# Substitutions in a nanobody against a flavin-dependent oxidoreductase

The target was an LLM class flavin-dependent oxidoreductase from Mycobacteriales.

Target sequence: MAKTSTGLRFPAKVGVWWNSEPWPIREAQAIAKDIEAMGFGSLFMPEGGGKDALIESAAFLAATDRLVVGTGIANIHFRIPLPAETGARTLAALYLGRFVLGLGVSHAPTWSRCSKVRTASR

Starting nanobody, numbered sequentially: QVQLVESGGGLVQAGGSLTLSCVASGRTESILGMGWFRQAPGKEREFVAAITWADGYTNYADSVKGRFTISRDDAKNTVYLQMNSLKPEETAVYYCAALAMIEVGGTDTPKFYWGQGTQVTVSS

Folding the sequences together gives this model.
Amino acid sequence: MAKTSTGLRFPAKVGVWWNSEPWPIREAQAIAKDIEAMGFGSLFMPEGGGKDALIESAAFLAATDRLVVGTGIANIHFRIPLPAETGARTLAALYLGRFVLGLGVSHAPTWSRCSKVRTASR
Amino acid sequence: QVQLVESGGGLVQAGGSLTLSCVASGRTESILGMGWFRQAPGKEREFVAAITWADGYTNYADSVKGRFTISRDDAKNTVYLQMNSLKPEETAVYYCAALAMIEVGGTDTPKFYWGQGTQVTVSS
Repeated sequence: MAKTSTGLRFPAKVGVWWNSEPWPIREAQAIAKDIEAMGFGSLFMPEGGGKDALIESAAFLAATDRLVVGTGIANIHFRIPLPAETGARTLAALYLGRFVLGLGVSHAPTWSRCSKVRTASR
Repeated sequence: QVQLVESGGGLVQAGGSLTLSCVASGRTESILGMGWFRQAPGKEREFVAAITWADGYTNYADSVKGRFTISRDDAKNTVYLQMNSLKPEETAVYYCAALAMIEVGGTDTPKFYWGQGTQVTVSS
């Protein structure tokens, strides 16, 4: 599928926010496949220290075909700028238009409370 | 905590039509989307069609696009699959599925719920 001029592609308007940290990664990958099969366009996860958000994003991207995967959000205190940039660039290059890096220092109450269906925002 | 009941299966000649229904009950407010999968004897279960609950976005397997239509009735927590121009290779048990957010150990997680299945037989 051709990438848009904005660099991001959302196959559907509706996405899922899910705190996947407590789950074994293989089970989380199966859930990501199920989310994609049901027609959701994106999956976002938090980073609270239970898993590396970039490695988990890579696992979700590898297990899916069209799903946009992103951090909502990756904690800026867990990486210095260079590894954060190079990791995100590596995922973006490998999975064109399918990875979003969200960064922050505080939890996002809106994201936490929207663990149900959420439209991927502009 | 979500129960799904399918109906509408049966025997139909090739080229014919059937409509499947699936009614969800229980904790239906947690449903993110519903859809249909099918399984022929000796084969793995495969995706057929799905509809998201929030905005009604539909998704179809390539093999059924243009012939099958999924729709929903939010008030009845019901999803329908209209199957037209049926082919013998579409003989299978059709399963309703729902993706719902449930709480496990204090954390919400998506989980699939499945109905018991309804047999569709397409004779040549």

All structures and binding changes described here are computational predictions, not experimental observations.

## 1. T52I+N59D

The CDR2 pair T52I+N59D was predicted to be beneficial and became the reference, the design on which further substitutions were built. Thr52 had rested against target Phe40; the more hydrophobic isoleucine kept that contact and also reached Val14. Binder position 59 only grazed the target before and after, while binder Tyr57 traded target Pro11 and Ala12 for Lys13. Added nonpolar contact may explain the gain, though this variant did not separate the substitutions.

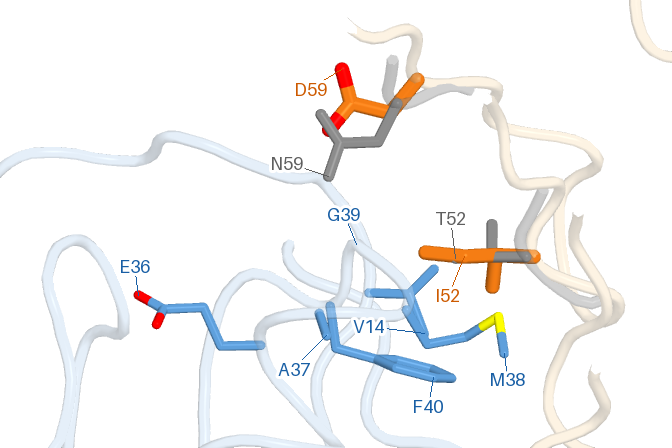
T52I+N59D, with old side chains in gray, new ones in orange, and target residues including Val14, Gly39 and Phe40 in blue. These views use one predicted model apiece and draw its polar contacts as dashes; the text follows the consensus of the predictions, so the two can differ.

## 2. T109N

In CDR3, T109N was expected to hurt greatly. Thr109 had lain against target Trp18 and Trp23, hydrogen bonding to the latter, but the variant could not be placed reliably on the target. Asparagine lacks threonine's methyl group and may fit poorly beside these rings.

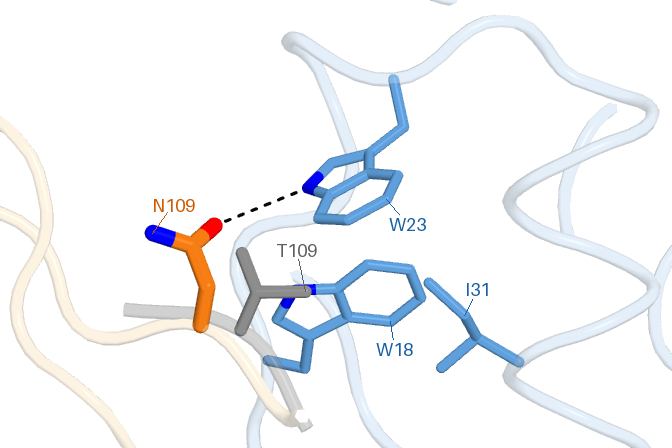
T109N beside target Trp18, Trp23 and Ile31.

## 3. M101R+P110L

With M101R+P110L in CDR3, the nanobody was predicted to bind more tightly, and this variant became the reference. Met101 had no steady partner, whereas arginine hydrogen bonded to the backbone of target Trp17. Pro110 had contacted target Trp18, Ile31 and Ile35; leucine met Val16 and Trp18 and formed a backbone hydrogen bond to Trp23. Unlike proline, leucine has a backbone NH to donate.

The binder also shifted, gaining contacts through Phe47, Ile52 and Ala54 while losing some through Leu99, Asp108 and Thr109. Neither substitution could be credited alone.

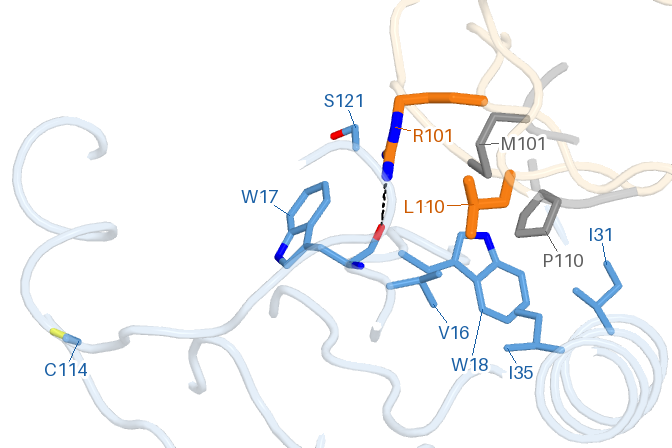
M101R+P110L with target Val16, Trp17, Trp18, Ile31 and Ile35.

## 4. A50V

A50V in CDR2 was predicted to be strongly deleterious. Ala50 had sat against target Met38, and with valine no dependable binding arrangement emerged. The space there may accommodate a methyl group but not a branched side chain.

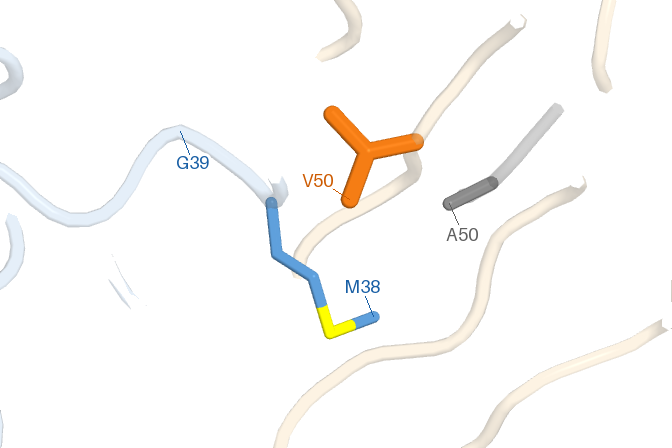
A50V next to target Met38 and Gly39.

## 5. T109S+L110I

The CDR3 variant T109S+L110I was predicted to bind much more weakly. Serine preserved threonine's hydrogen bonds to target Trp18 and the Asn19 backbone, but lost the bond to Trp23 and the contact with Pro22. Isoleucine retained target Val16 and Trp18 and added Ile35, yet gave up the backbone bond to Trp23.

Elsewhere, binder Leu99 left target Ile35, and binder Val104 and Thr107 left target Pro22. Together, these conservative substitutions appeared to loosen the loop's hold around target Pro22 and Trp23.

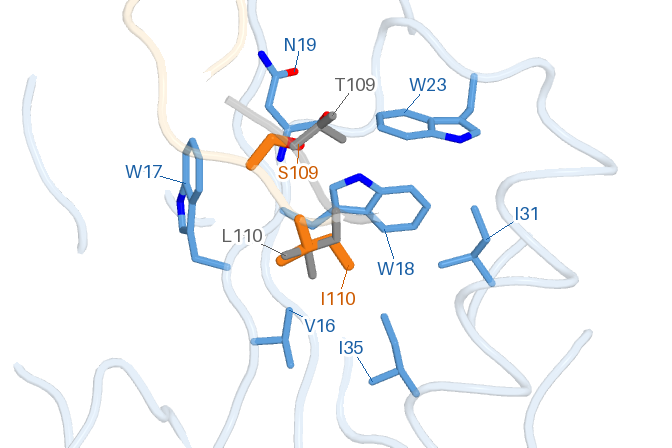
T109S+L110I among target Val16, Trp18, Asn19, Trp23 and Ile35.

## 6. I52L+T107S

Combining CDR2 and CDR3 substitutions in I52L+T107S was expected to hurt severely. Ile52 had contacted target Val14, Gly39 and Phe40, and Thr107 had met target Asn19 and Pro22. The variant's placement was too uncertain to assign new contacts. Leucine's different branching, serine's missing methyl group, or both could have spoiled the fit.

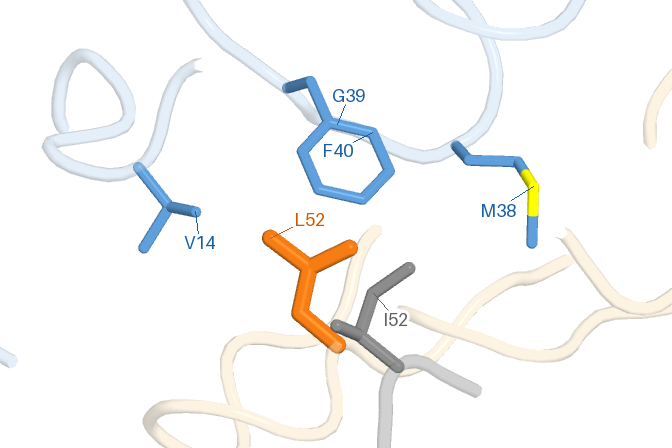
I52L near target Val14, Met38, Gly39 and Phe40.

## 7. G33L+R101S

G33L+R101S was predicted to be highly deleterious. Gly33 in CDR1 had just brushed target Met38 and Phe40, while Arg101 had bonded to the target's Trp17 backbone. No reliable complex was obtained. Leucine might crowd a spot that had held no side chain, and serine is probably too short to replace arginine's bond.

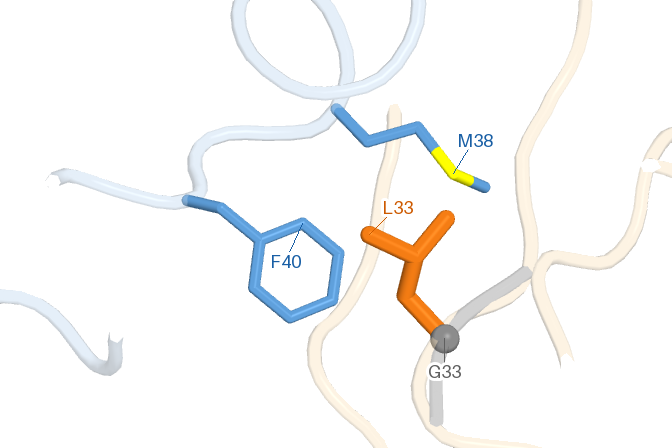
G33L by target Met38 and Phe40, with the variant overlaid on the reference pose.

## 8. L32P+L110I

A nanobody carrying L32P+L110I was predicted to bind far more weakly. Leu32 in CDR1 had leaned on target Phe40, and Leu110 had engaged target Val16, Trp18 and Trp23. The new contacts could not be established. Proline restricts the backbone and isoleucine branches close to it, so either loop may have been distorted.

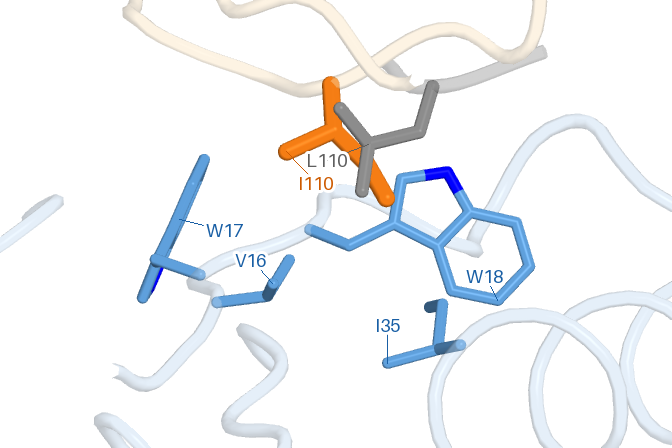
L110I alongside target Val16, Trp17, Trp18 and Ile35.

## 9. L32Q+Y57F

L32Q+Y57F, spanning CDR1 and CDR2, was expected to hurt substantially. Glutamine put a polar amide where leucine had met target Phe40, and phenylalanine removed the hydroxyl from a residue that had touched target Lys13. A poorer hydrophobic match at Phe40 is plausible, but the modelled complex was uncertain and neither change was tested alone.

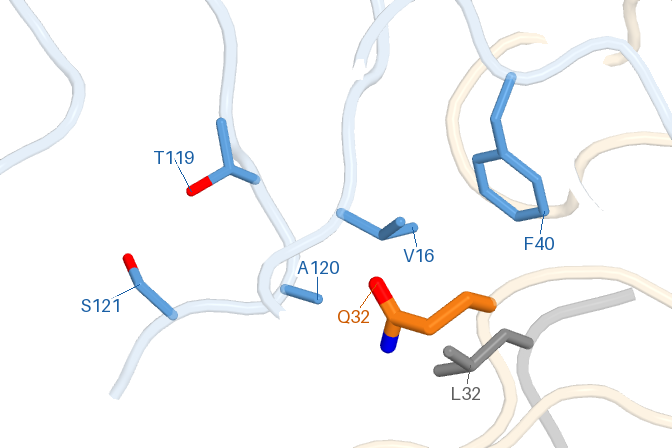
L32Q with target Val16, Phe40 and Thr119 to Ser121.

## 10. R101N+F112A

The prediction for R101N+F112A, both in CDR3, was strongly deleterious. Phe112 had covered Ile31, Asp34, Ile35 and Met38 on a target helix, a surface that alanine is too small to span. Asparagine also lacks the reach that took Arg101 to target Trp17. Either loss could explain why no convincing binding mode was found.

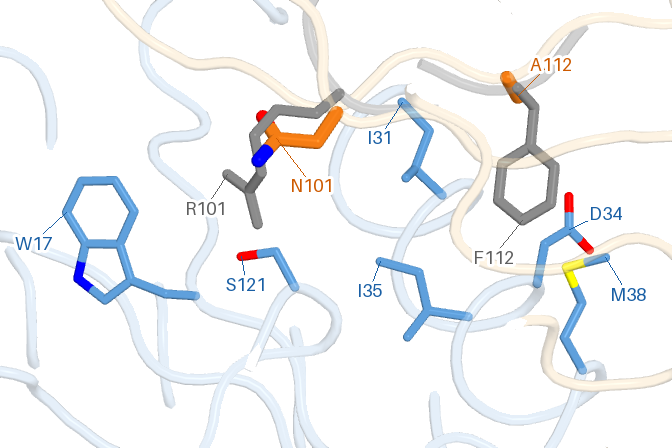
R101N+F112A superimposed on the reference pose, near target Trp17, Ile31, Asp34, Ile35 and Met38.

## 11. L32R+Y57R

With L32R+Y57R, binding was predicted to be much weaker. Leu32 had contacted target Phe40, and Tyr57 had contacted target Lys13; the arginines could not be positioned with confidence. Positive charge may have been costly on a nonpolar patch, beside a lysine, or in both places.

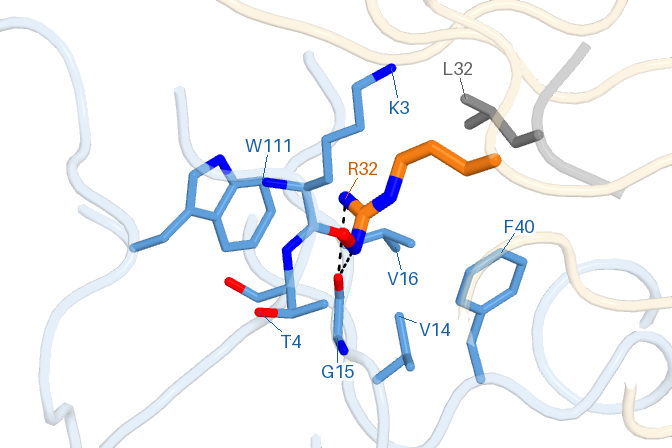
L32R amid target residues including Val14, Val16, Phe40 and Trp111.

## 12. G33A+F112D

G33A+F112D was expected to hurt greatly. Alanine added bulk where Gly33 had skimmed target Met38 and Phe40, and aspartate replaced the ring that had covered the target helix. A carboxylate would probably suit target Ile31, Ile35 and Met38 poorly and could repel Asp34, although there was no trustworthy structure to check this against.

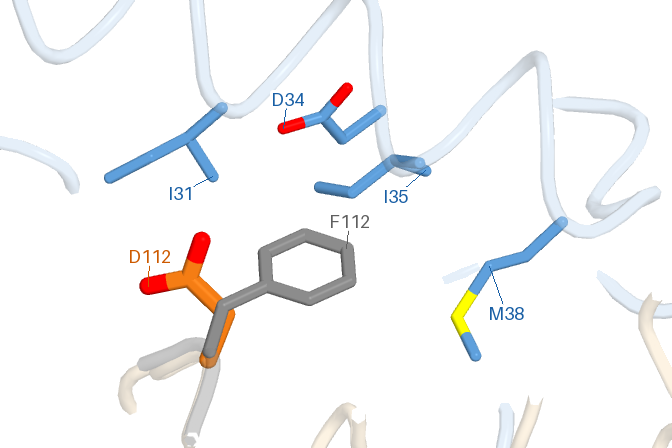
F112D facing target Ile31, Asp34, Ile35 and Met38, with the variant overlaid on the reference pose.

## 13. L32Y+T107S

The L32Y+T107S variant was predicted to bind far more weakly. Leu32 had adjoined target Phe40, and Thr107 had adjoined target Asn19 and Pro22; where their replacements sat remained unresolved. Tyrosine can pair with an aromatic ring but may have been too bulky here, while serine offers less contact surface than threonine.

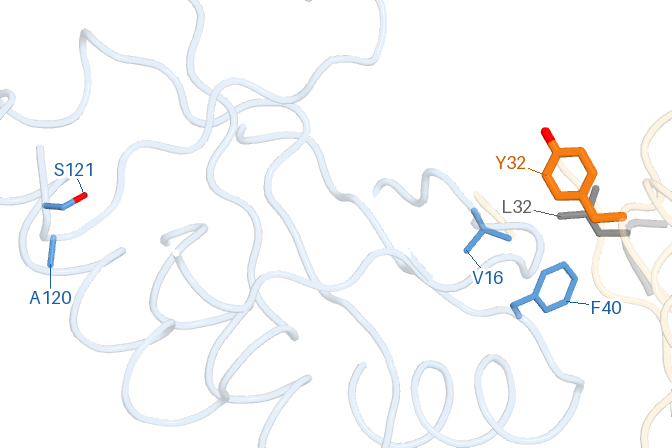
L32Y near target Val16, Phe40, Ala120 and Ser121.

## 14. M34T

M34T in CDR1 was predicted to be deleterious. Methionine and threonine both made only glancing contact with target Met38, so direct contacts did not explain the result. Binder Tyr57 lost target Lys13 and binder Leu99 lost target Ile35, suggesting an indirect effect on how the loops were supported.

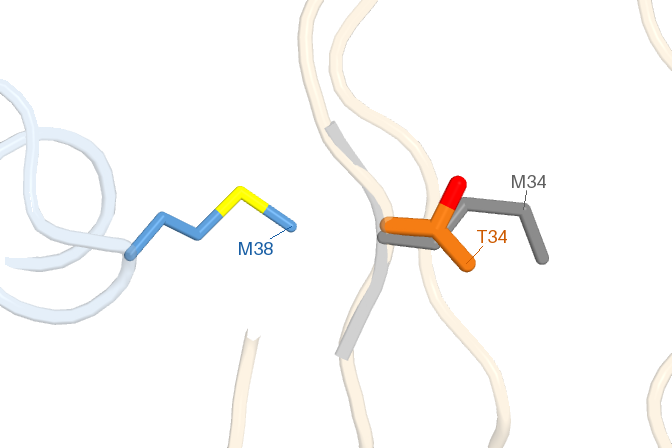
M34T and target Met38.

## 15. L110F

In CDR3, L110F was predicted to be roughly neutral and was not carried forward. Phenylalanine kept target Val16 and Trp18 and reached Ile31 and Ile35, but lost the backbone hydrogen bond to Trp23. As the binder shifted, its Leu99 regained target Met38 and its Asp108 bonded again to target Trp18, while its Phe47 and Thr107 lost target Ala37 and Asn19, respectively. Gains and losses apparently balanced.

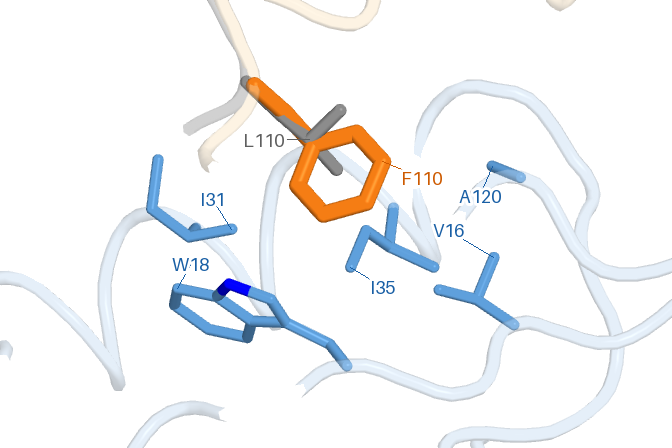
L110F with target Val16, Trp18, Ile31 and Ile35, the reference binder overlaid on the new pose.

## 16. D59N

D59N, restoring the starting residue in CDR2, was expected to help greatly and became the reference. Aspartate had only grazed target Lys13, Ala37 and Gly39. Asparagine hydrogen bonded to the Ala37 backbone and settled against Gly39, although binder Tyr57 lost target Lys13.

An amide can donate a hydrogen bond to a backbone carbonyl, which a carboxylate cannot, and this probably explains the gain. In hindsight, T52I may have masked a harmful partner in variant 1, which is why paired substitutions are worth retesting singly.

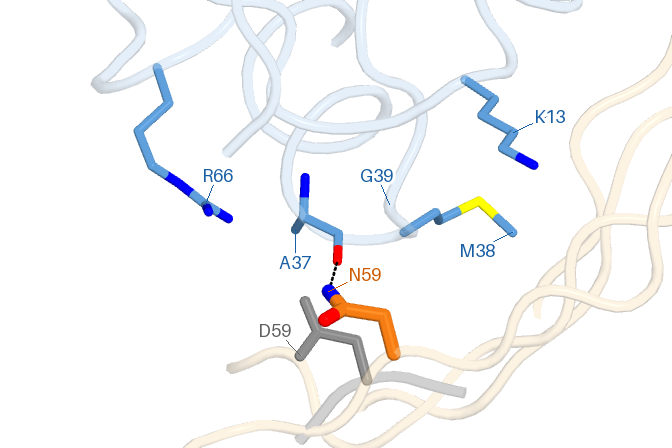
D59N beside target Lys13, Ala37, Met38 and Gly39.

## The best design

Variant 16 was the best overall. It differed from the starting nanobody by T52I+M101R+P110L and was predicted to bind much more tightly than that design, with a confidently modelled interface.

Final sequence: QVQLVESGGGLVQAGGSLTLSCVASGRTESILGMGWFRQAPGKEREFVAAIIWADGYTNYADSVKGRFTISRDDAKNTVYLQMNSLKPEETAVYYCAALARIEVGGTDTLKFYWGQGTQVTVSS

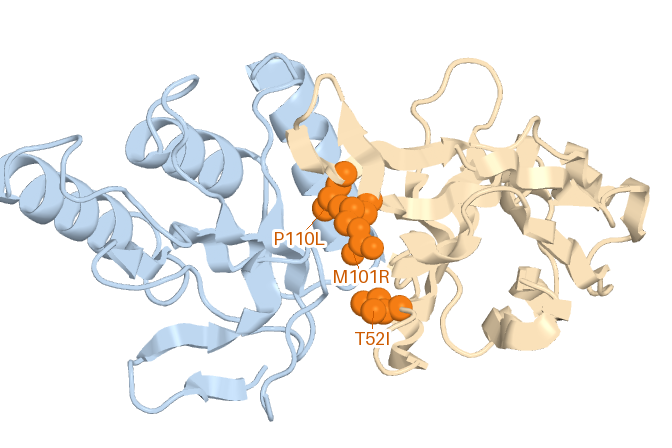
The whole final complex, with the target in pale blue, the binder in pale orange and the T52I+M101R+P110L side chains as orange spheres.

## What this target wants from a binder

The predictions favored closely fitted hydrophobic side chains. Binder Leu32, Ile52 and Leu99 gathered around target Phe40, aromatic Phe112 covered the target helix from Ile31 to Met38, and small Ala50 sat against target Met38. Binder position 110 accepted leucine or phenylalanine against target Val16 and Trp18. The framework contributed too, with Phe37 and Phe47 on the helix and Arg45 forming a salt bridge to target Asp34.

The favored polar residues made specific hydrogen bonds: binder Asn59 to the target's Ala37 backbone, and binder Thr109 to target Trp18, Trp23 and the Asn19 backbone. The case for binder Arg101 was less clear, since it was never changed alone and its bond was not seen in the final interface.

In the binder, the predictions argued most directly against valine at 50, aspartate at 59, asparagine at 109 and threonine at 34. Replacing Leu32, enlarging Gly33, removing the Phe112 ring, shortening Thr107 or Thr109 to serine, and placing isoleucine at 110 also looked best avoided, though each was tested only alongside another substitution.